Nanobody design against the bacterial ribonuclease VapC

Target sequence: MALLVDTCGWIEWLTDDTLAESFRPYLENIDRLVVPTAIQFELYKWVCRERDSEQALRVIALTEQGRVIPLSTALALYAAELAIEHKLSFADAIIYATARQADVQLVTSDDHFEGLPWVIYFPKKPRGEGPLAD

Starting nanobody sequence (numbered sequentially, not by an antibody scheme): EVQLVESGGGLVQPGGSLRLSCAASGFAFSFFDMSWVRQAPGKGLEWVSYISYNGGTTNYADSVKGRFTISRDNSKNTLYLQMNSLRAEDTASYYCARKKILSDRLDVWGQGTLVTVSS

Modelled complex:
Amino acid sequence: MALLVDTCGWIEWLTDDTLAESFRPYLENIDRLVVPTAIQFELYKWVCRERDSEQALRVIALTEQGRVIPLSTALALYAAELAIEHKLSFADAIIYATARQADVQLVTSDDHFEGLPWVIYFPKKPRGEGPLAD
Amino acid sequence: EVQLVESGGGLVQPGGSLRLSCAASGFAFSFFDMSWVRQAPGKGLEWVSYISYNGGTTNYADSVKGRFTISRDNSKNTLYLQMNSLRAEDTASYYCARKKILSDRLDVWGQGTLVTVSS
């Protein structure tokens, strides 16, 4: 079953953070994922900031295993309607519209999507300390 | 499954050399800073060395500086510790450990490999 994993899910998985285990089943088969170019933008920007452009390009190459969907005129207009209806930001509206157009569920920990149709929502967890933390 | 597996430990005479390896799996190794930590028999943990995710920055405990070299090969998901001029006080179990992103904590540890320096 095809799914769309939000940027926050990719980052949780890449950094092995508190929700990594929740997102891992959806990221085990990247070739079954829908990937909006808006998410590629967010991932590239985040990884460049936190690491470097070489690592960012490796992450983008990984996302290319999925079905990459660019922002078309039709998708942009649909996203604008969803943004007005659900009070979503620019990027969130494009991501949600992409999932709706592709007829897939959106998997996210972003609370702006909580309660929206066709969303699998994981609430964020407080970070725990490792057993050998200072 | 996130895993770190050390190897290369053994018995060596004072002044000798050993190279430890740590094979990483189940996570994006090249994204994480790494450390070596050791524990002498009956003692507490002692940090040994650190290397940044891309190998650009390394740091050493004063007790090993000039004798030990940390390195990594991100294409092989492997961390290394070259130990030269070994001394009896280097006898310990050596652990590789992963540094948690945006933290000073070490959140994933290997099982350890024993290094014994004895005549």
């Amino acid at each position: 079953m095809a799914l769309l994993v939000d940027t926050c899910g990719w980052i949780e998985w890449l950094t092995d953070d508190t929700l990594a285990e929740s997102f891992r089943p959806y990221l085990e088969n990247i070739d079954r994922l829908v990937v909006p170019t808006a998410i590629q933008f967010e991932l590239y920007k985040w990884v460049c900031r936190e690491r470097d452009s070489e690592q960012a390009l490796r992450v983008i190459a990984l996302t290319e295993q999925g079905r990459v969907i660019p922002l078309s005129t039709a998708l942009a207009l649909y996203a604008a309607e969803l943004a007005i209806e659900h009070k979503l930001s620019f990027a969130d509206a494009i991501i949600y519209a992409t999932a709706r157009q592709a007829d897939v569920q959106l998997v996210t920990s972003d609370d702006h999507f909580e309660g929206l149709p066709w969303v699998i929502y994981f609430p964020k967890k407080p970070r725990g300390e490792g057993p050998l933390a200072d | 499954e996130v895993q770190l597996v050390e190897s290369g430990g053994g018995l060596v005479q004072p002044g000798g050399s050993l190279r430890l390896s740590c094979a990483a799996s189940g996570f994006a190794f090249s994204f994480f800073d790494m450390s070596w930590v050791r524990q002498a028999p009956g003692k507490g943990l002692e940090w040994v060395s650190y290397i940044s995710y891309n190998g650009g920055t390394t740091n050493y405990a004063d007790s090993v500086k000039g004798r030990f070299t940390i390195s990594r090969d991100n294409s092989k998901n492997t961390l290394y510790l070259q130990m030269n001029s070994l001394r009896a006080e280097d006898t310990a179990s050596y652990y590789c450990a992963r540094k948690k992103i945006l933290s000073d904590r070490l959140d994933v540890w290997g099982q350890g490999t024993l290094v014994t320096v004895s005549s």

All structures here are models, and the effects on binding are estimates that have not been tested by experiment.

1. Problem: The starting nanobody is the first template, the design to beat. What does Y53K in its CDR2 do? Solution: Predicted affinity falls. An aromatic ring gives way to a flexible, positively charged chain, but neither version has a reliable placement on the target, so contacts cannot explain the loss.

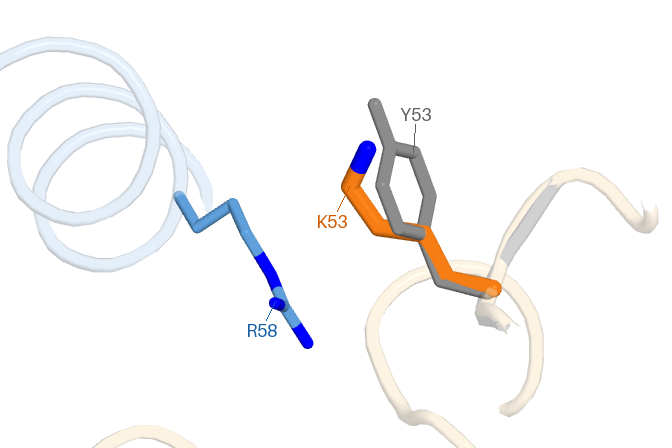
Y53K near target R58, with the old binder laid onto the new pose, the old side chain gray, the new one orange and target residues blue. In every panel, a dashed line is a polar contact in that particular model; the text counts only contacts that most of the models share.

2. Problem: How does R98T in the binder's CDR3 compare with the template? Solution: The candidate scores below it. Threonine is much shorter than arginine and lacks its charge. With both poses uncertain, no particular lost interaction can be blamed, and R98 stays.

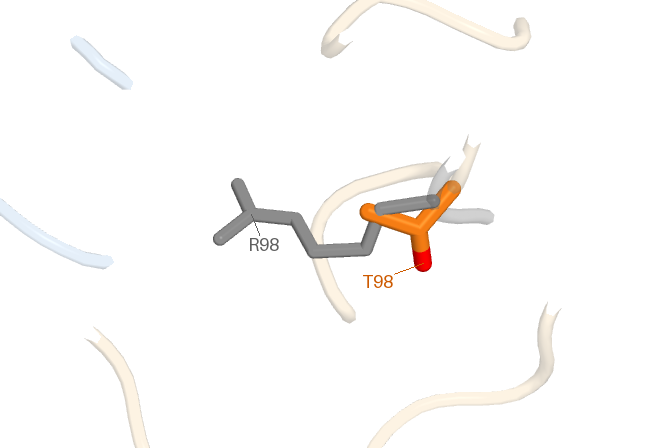
R98T, with the old binder laid onto the new pose and no target residue close enough to draw.

3. Problem: Is A28R in the binder's CDR1 expected to help or hurt? Solution: It is expected to hurt. The edit replaces a methyl group with a long, positively charged side chain. The binding geometry is unresolved before and after, leaving the cause open.

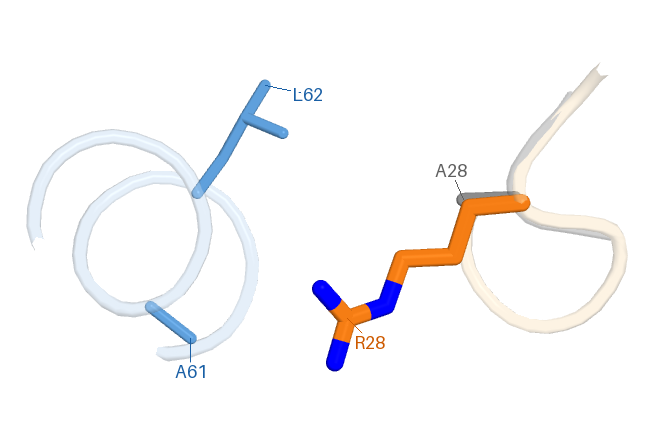
A28R near target A61 and L62, with the old binder laid onto the new pose.

4. Problem: What follows from F32D in the binder's CDR1? Solution: Predicted affinity stays about the same. Trading a hydrophobic ring for a small acid is a substantial chemical change, yet neither design settles into a dependable pose. The template keeps F32.

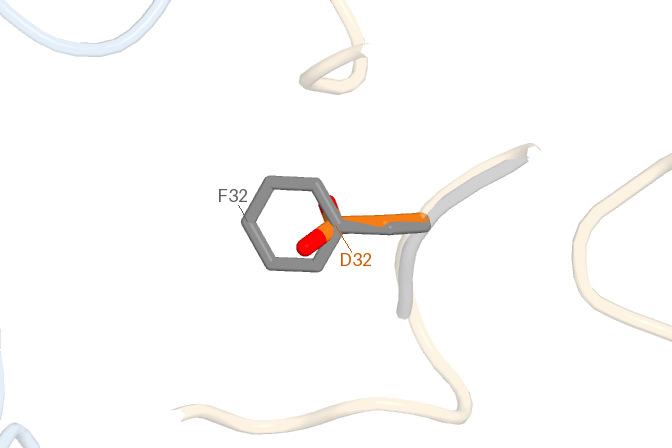
F32D, with the old binder overlaid on the new pose and no target residue within drawing range.

5. Problem: How does the binder fare with Y53V in CDR2? Solution: It scores roughly level with the template, and the edit is not kept. Valine lacks tyrosine's ring and hydroxyl, but a tie between two uncertainly placed binders says little about what those groups could do at an interface.

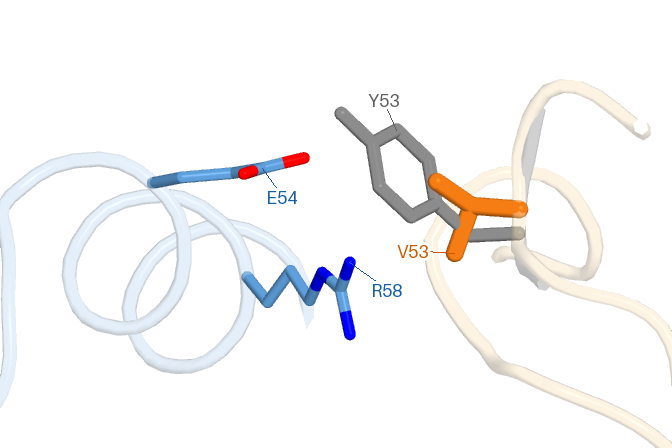
Y53V near target E54 and R58, with the old binder laid onto the new pose.

6. Problem: Does R105L in the binder's CDR3 change the prediction? Solution: Predicted affinity is essentially unchanged. Exchanging a positive charge for a hydrophobic branch leaves the pose in doubt, with no trustworthy contacts to compare. R105 remains.

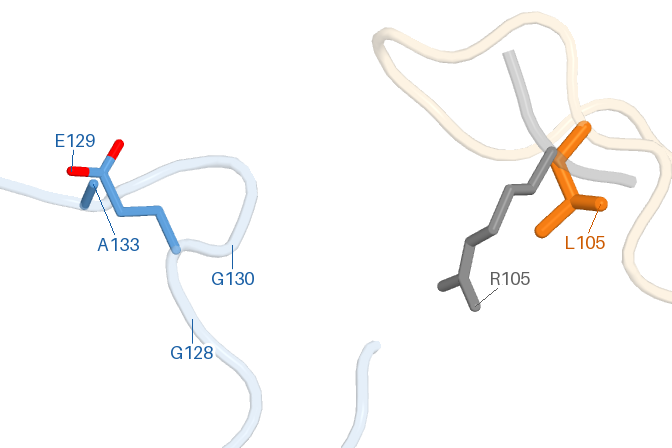
R105L with target G128, E129, G130 and A133.

7. Problem: What is the effect of F32G in the binder's CDR1? Solution: The candidate is a poorer predicted binder. Since aspartate is tolerated here, loss of the ring alone seems an unlikely cause. Glycine may make the loop too flexible, although neither model is certain enough to check this.

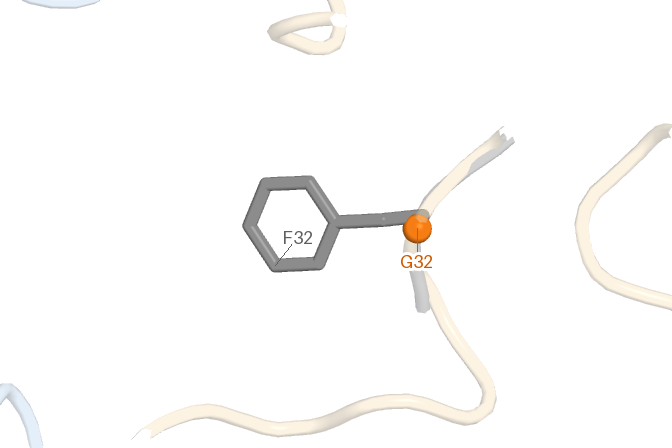
F32G, with the old binder laid onto the new pose and no target residue near enough to show.

8. Problem: How does A28L in the binder's CDR1 compare with the template? Solution: Predicted affinity rises, and this candidate becomes the template. The nanobody now takes up a well-defined pose, with its L28 resting against target L14. Leucine reaches farther than alanine without the charge of the arginine tried earlier, so it plausibly supplies a hydrophobic foothold.

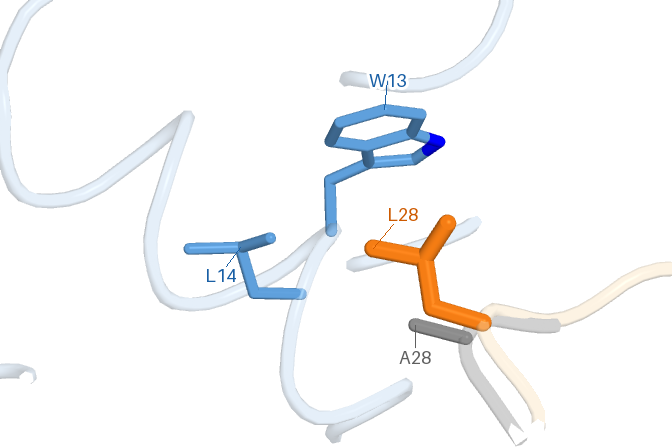
A28L with target W13 and L14.

9. Problem: With L28 in place, what does I101Y in the binder's CDR3 do? Solution: It is expected to help, and it is carried forward. I101 lies against target T15. Y101 keeps that contact, extends to target W46, E50 and R51, and hydrogen-bonds to E50. A broad ring with a polar tip seems to suit this mixed aromatic and charged surface. Elsewhere, binder F31 gains contact with target T15 and loses it with V47, binder Y53 gains a hydrogen bond to the backbone of target R51, and binder K100 loses its salt bridge to target D17. The benefit may reflect this wider adjustment too.

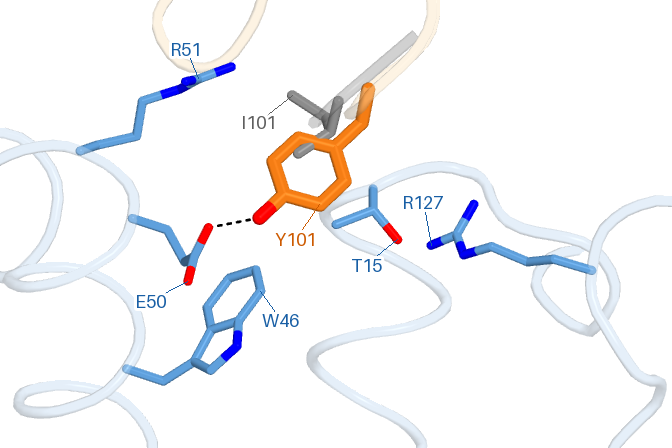
I101Y with target T15, W46, E50, R51 and R127.

10. Problem: The template now carries L28 and Y101. What happens with Y53D in CDR2? Solution: Predicted affinity falls sharply. Binder Y53 sits against target R51, D52 and Q55, hydrogen-bonding to D52 and the R51 backbone. With aspartate, the binder can no longer be placed reliably. Losing the ring's reach and bringing a negative charge toward target D52 are likely causes.

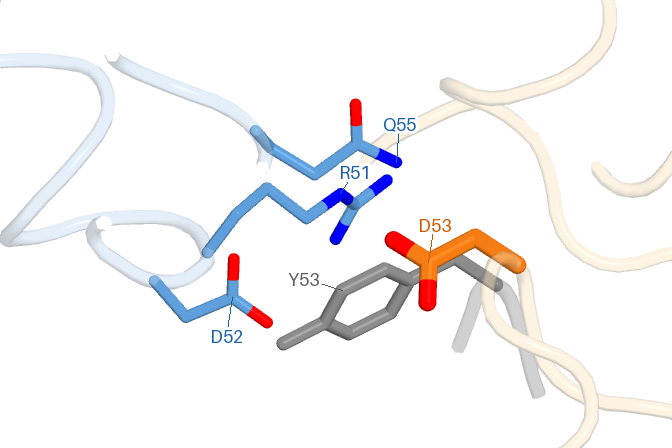
Y53D with target R51, D52 and Q55.

11. Problem: F31Y adds a hydroxyl to a ring in the binder's CDR1. How does it fare? Solution: The candidate scores far below the template. Binder F31 nestles among target T15, W46 and R51, while its backbone hydrogen-bonds to R51. With tyrosine, the pose becomes uncertain. The site may lack room for the hydroxyl or a partner to offset the cost of burying it.

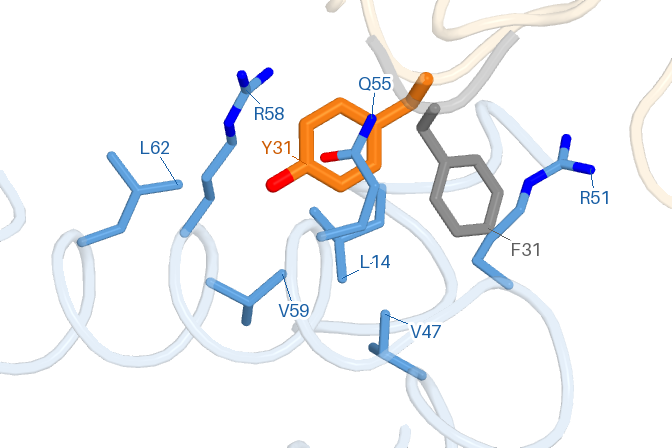
F31Y with target L14, V47, R51, Q55, R58, V59 and L62.

12. Problem: What does F31V do at the same binder position? Solution: Predicted affinity decreases greatly, so F31 stays. Valine is hydrophobic but probably too small to span target T15, W46 and R51 as phenylalanine does, and no dependable pose remains. Together with F31Y, this suggests that the site is selective for both shape and polarity.

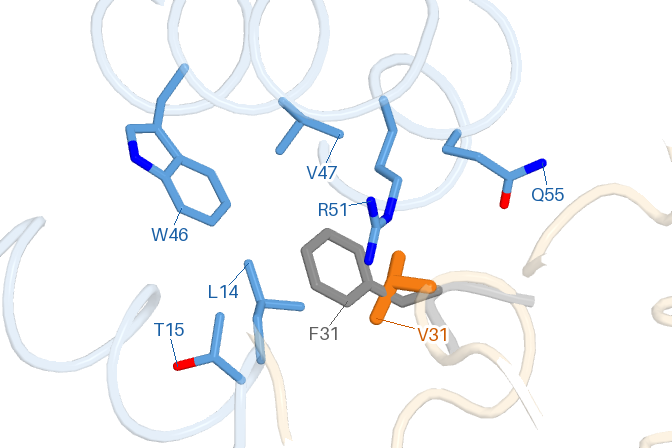
F31V with target L14, T15, W46, V47, R51 and Q55.

13. Problem: What is the effect of L28Y in the binder's CDR1? Solution: The candidate is a better predicted binder and becomes the template. In the outgoing template, L28 only grazes target L14 and V59. Y28 lies against target W13, L14, V59 and L62 and hydrogen-bonds to Q55, apparently filling a hydrophobic patch while engaging its polar edge. Hydrogen bonds also appear from the binder's G26 backbone to target R24 and from binder N54 to target D52, although binder Y53 loses contact with target Q55.

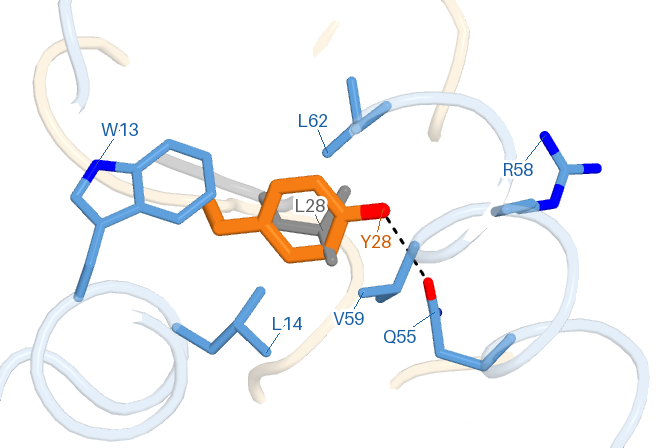
L28Y with target W13, L14, Q55, R58, V59 and L62.

14. Problem: The template now carries Y28 and Y101. How does Y28S in CDR1 compare? Solution: Predicted affinity decreases. Serine merely brushes target W13 and L14, giving up tyrosine's contacts with V59 and L62 and its hydrogen bond to Q55. Binder Y53 regains contact with target Q55, but binder S30 loses its backbone hydrogen bond to that residue. A hydroxyl without the ring's bulk and reach appears insufficient, and Y28 is retained.

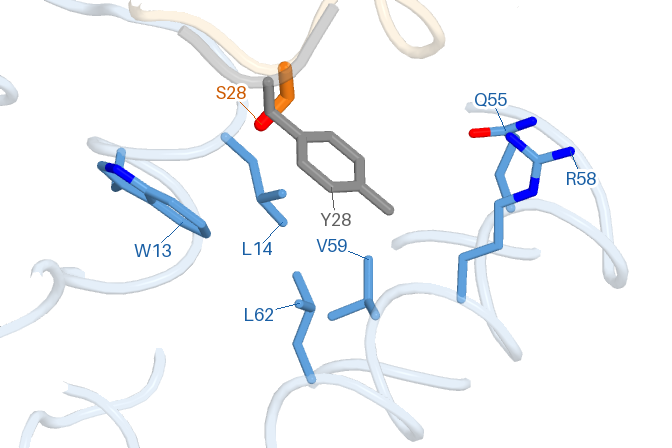
Y28S with target W13, L14, Q55, R58, V59 and L62.

15. Problem: Is Y53E in the binder's CDR2 expected to help or hurt? Solution: It is expected to hurt badly. Glutamate still touches target R51 and forms a salt bridge with it, but sits close to the like-charged target D52. Tyrosine's hydrogen bonds to D52 and the R51 backbone disappear, and binder Y28 loses its hydrogen bond to target Q55 and its contact with V59. Repulsion and lost contacts probably outweigh the new salt bridge.

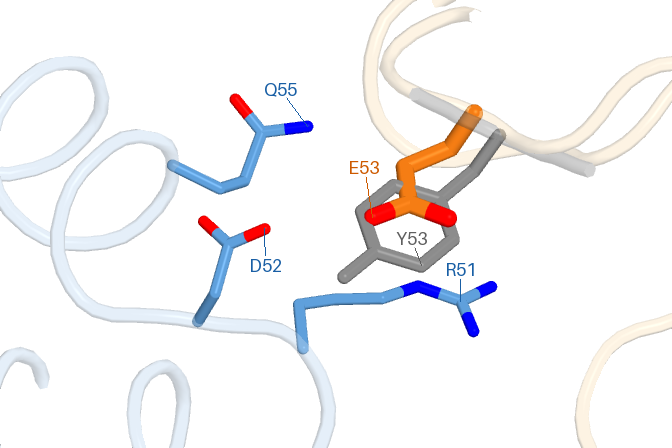
Y53E with target R51, D52 and Q55.

16. Problem: How does the binder fare with Y53H in CDR2? Solution: It scores below the template, which keeps Y53. Histidine stays against target R51 but loses the contact with D52 and tyrosine's hydrogen bonds. Binder Y28 also loses its hydrogen bond to target Q55. The penalty is milder than for the acids, perhaps because histidine offers a ring without a negative charge. Tyrosine's advantage seems to depend on this pose, since valine ties with it in the uncertainly placed starting design.

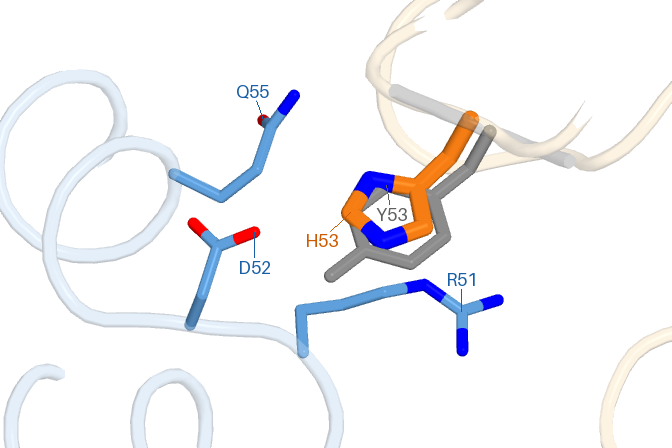
Y53H with target R51, D52 and Q55.

The best design overall carries A28Y, reached by way of leucine, and I101Y. It is a far better predicted binder than the starting nanobody, and its interface is modeled with confidence.

Final sequence: EVQLVESGGGLVQPGGSLRLSCAASGFYFSFFDMSWVRQAPGKGLEWVSYISYNGGTTNYADSVKGRFTISRDNSKNTLYLQMNSLRAEDTASYYCARKKYLSDRLDVWGQGTLVTVSS

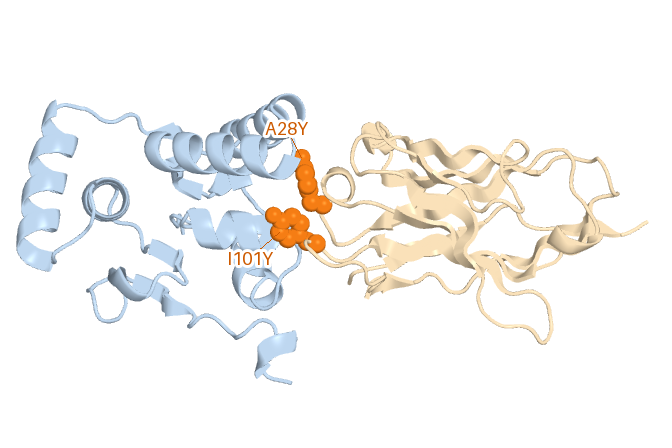
The whole final complex, with the target pale blue, the binder pale orange and the side chains changed by A28Y and I101Y shown as orange spheres.

Against VapC, the predictions favor aromatic side chains at binder positions 28, 31, 53 and 101. Tyrosine at 28 covers target W13, L14, V59 and L62 and hydrogen-bonds to Q55. Phenylalanine at 31 and tyrosine at 101 share the target surface formed by T15, W46 and R51, with Y101 also hydrogen-bonding to target E50. Tyrosine at 53 provides both close contact and hydrogen bonds to target R51 and D52.

Around this core, binder R98 forms a salt bridge with target D16, binder F32 rests on target T15, and binder N54 hydrogen-bonds to target D52. The backbones of binder G26 and S30 hydrogen-bond to target R24 and Q55, respectively.

The predictions argue most strongly against an acid at binder position 53 and against tyrosine or valine at 31. They also disfavor serine at 28 and histidine at 53. Arginine at 28, glycine at 32, lysine at 53 and threonine at 98 are expected to hurt as well, though that evidence comes only from the starting design, whose pose is uncertain.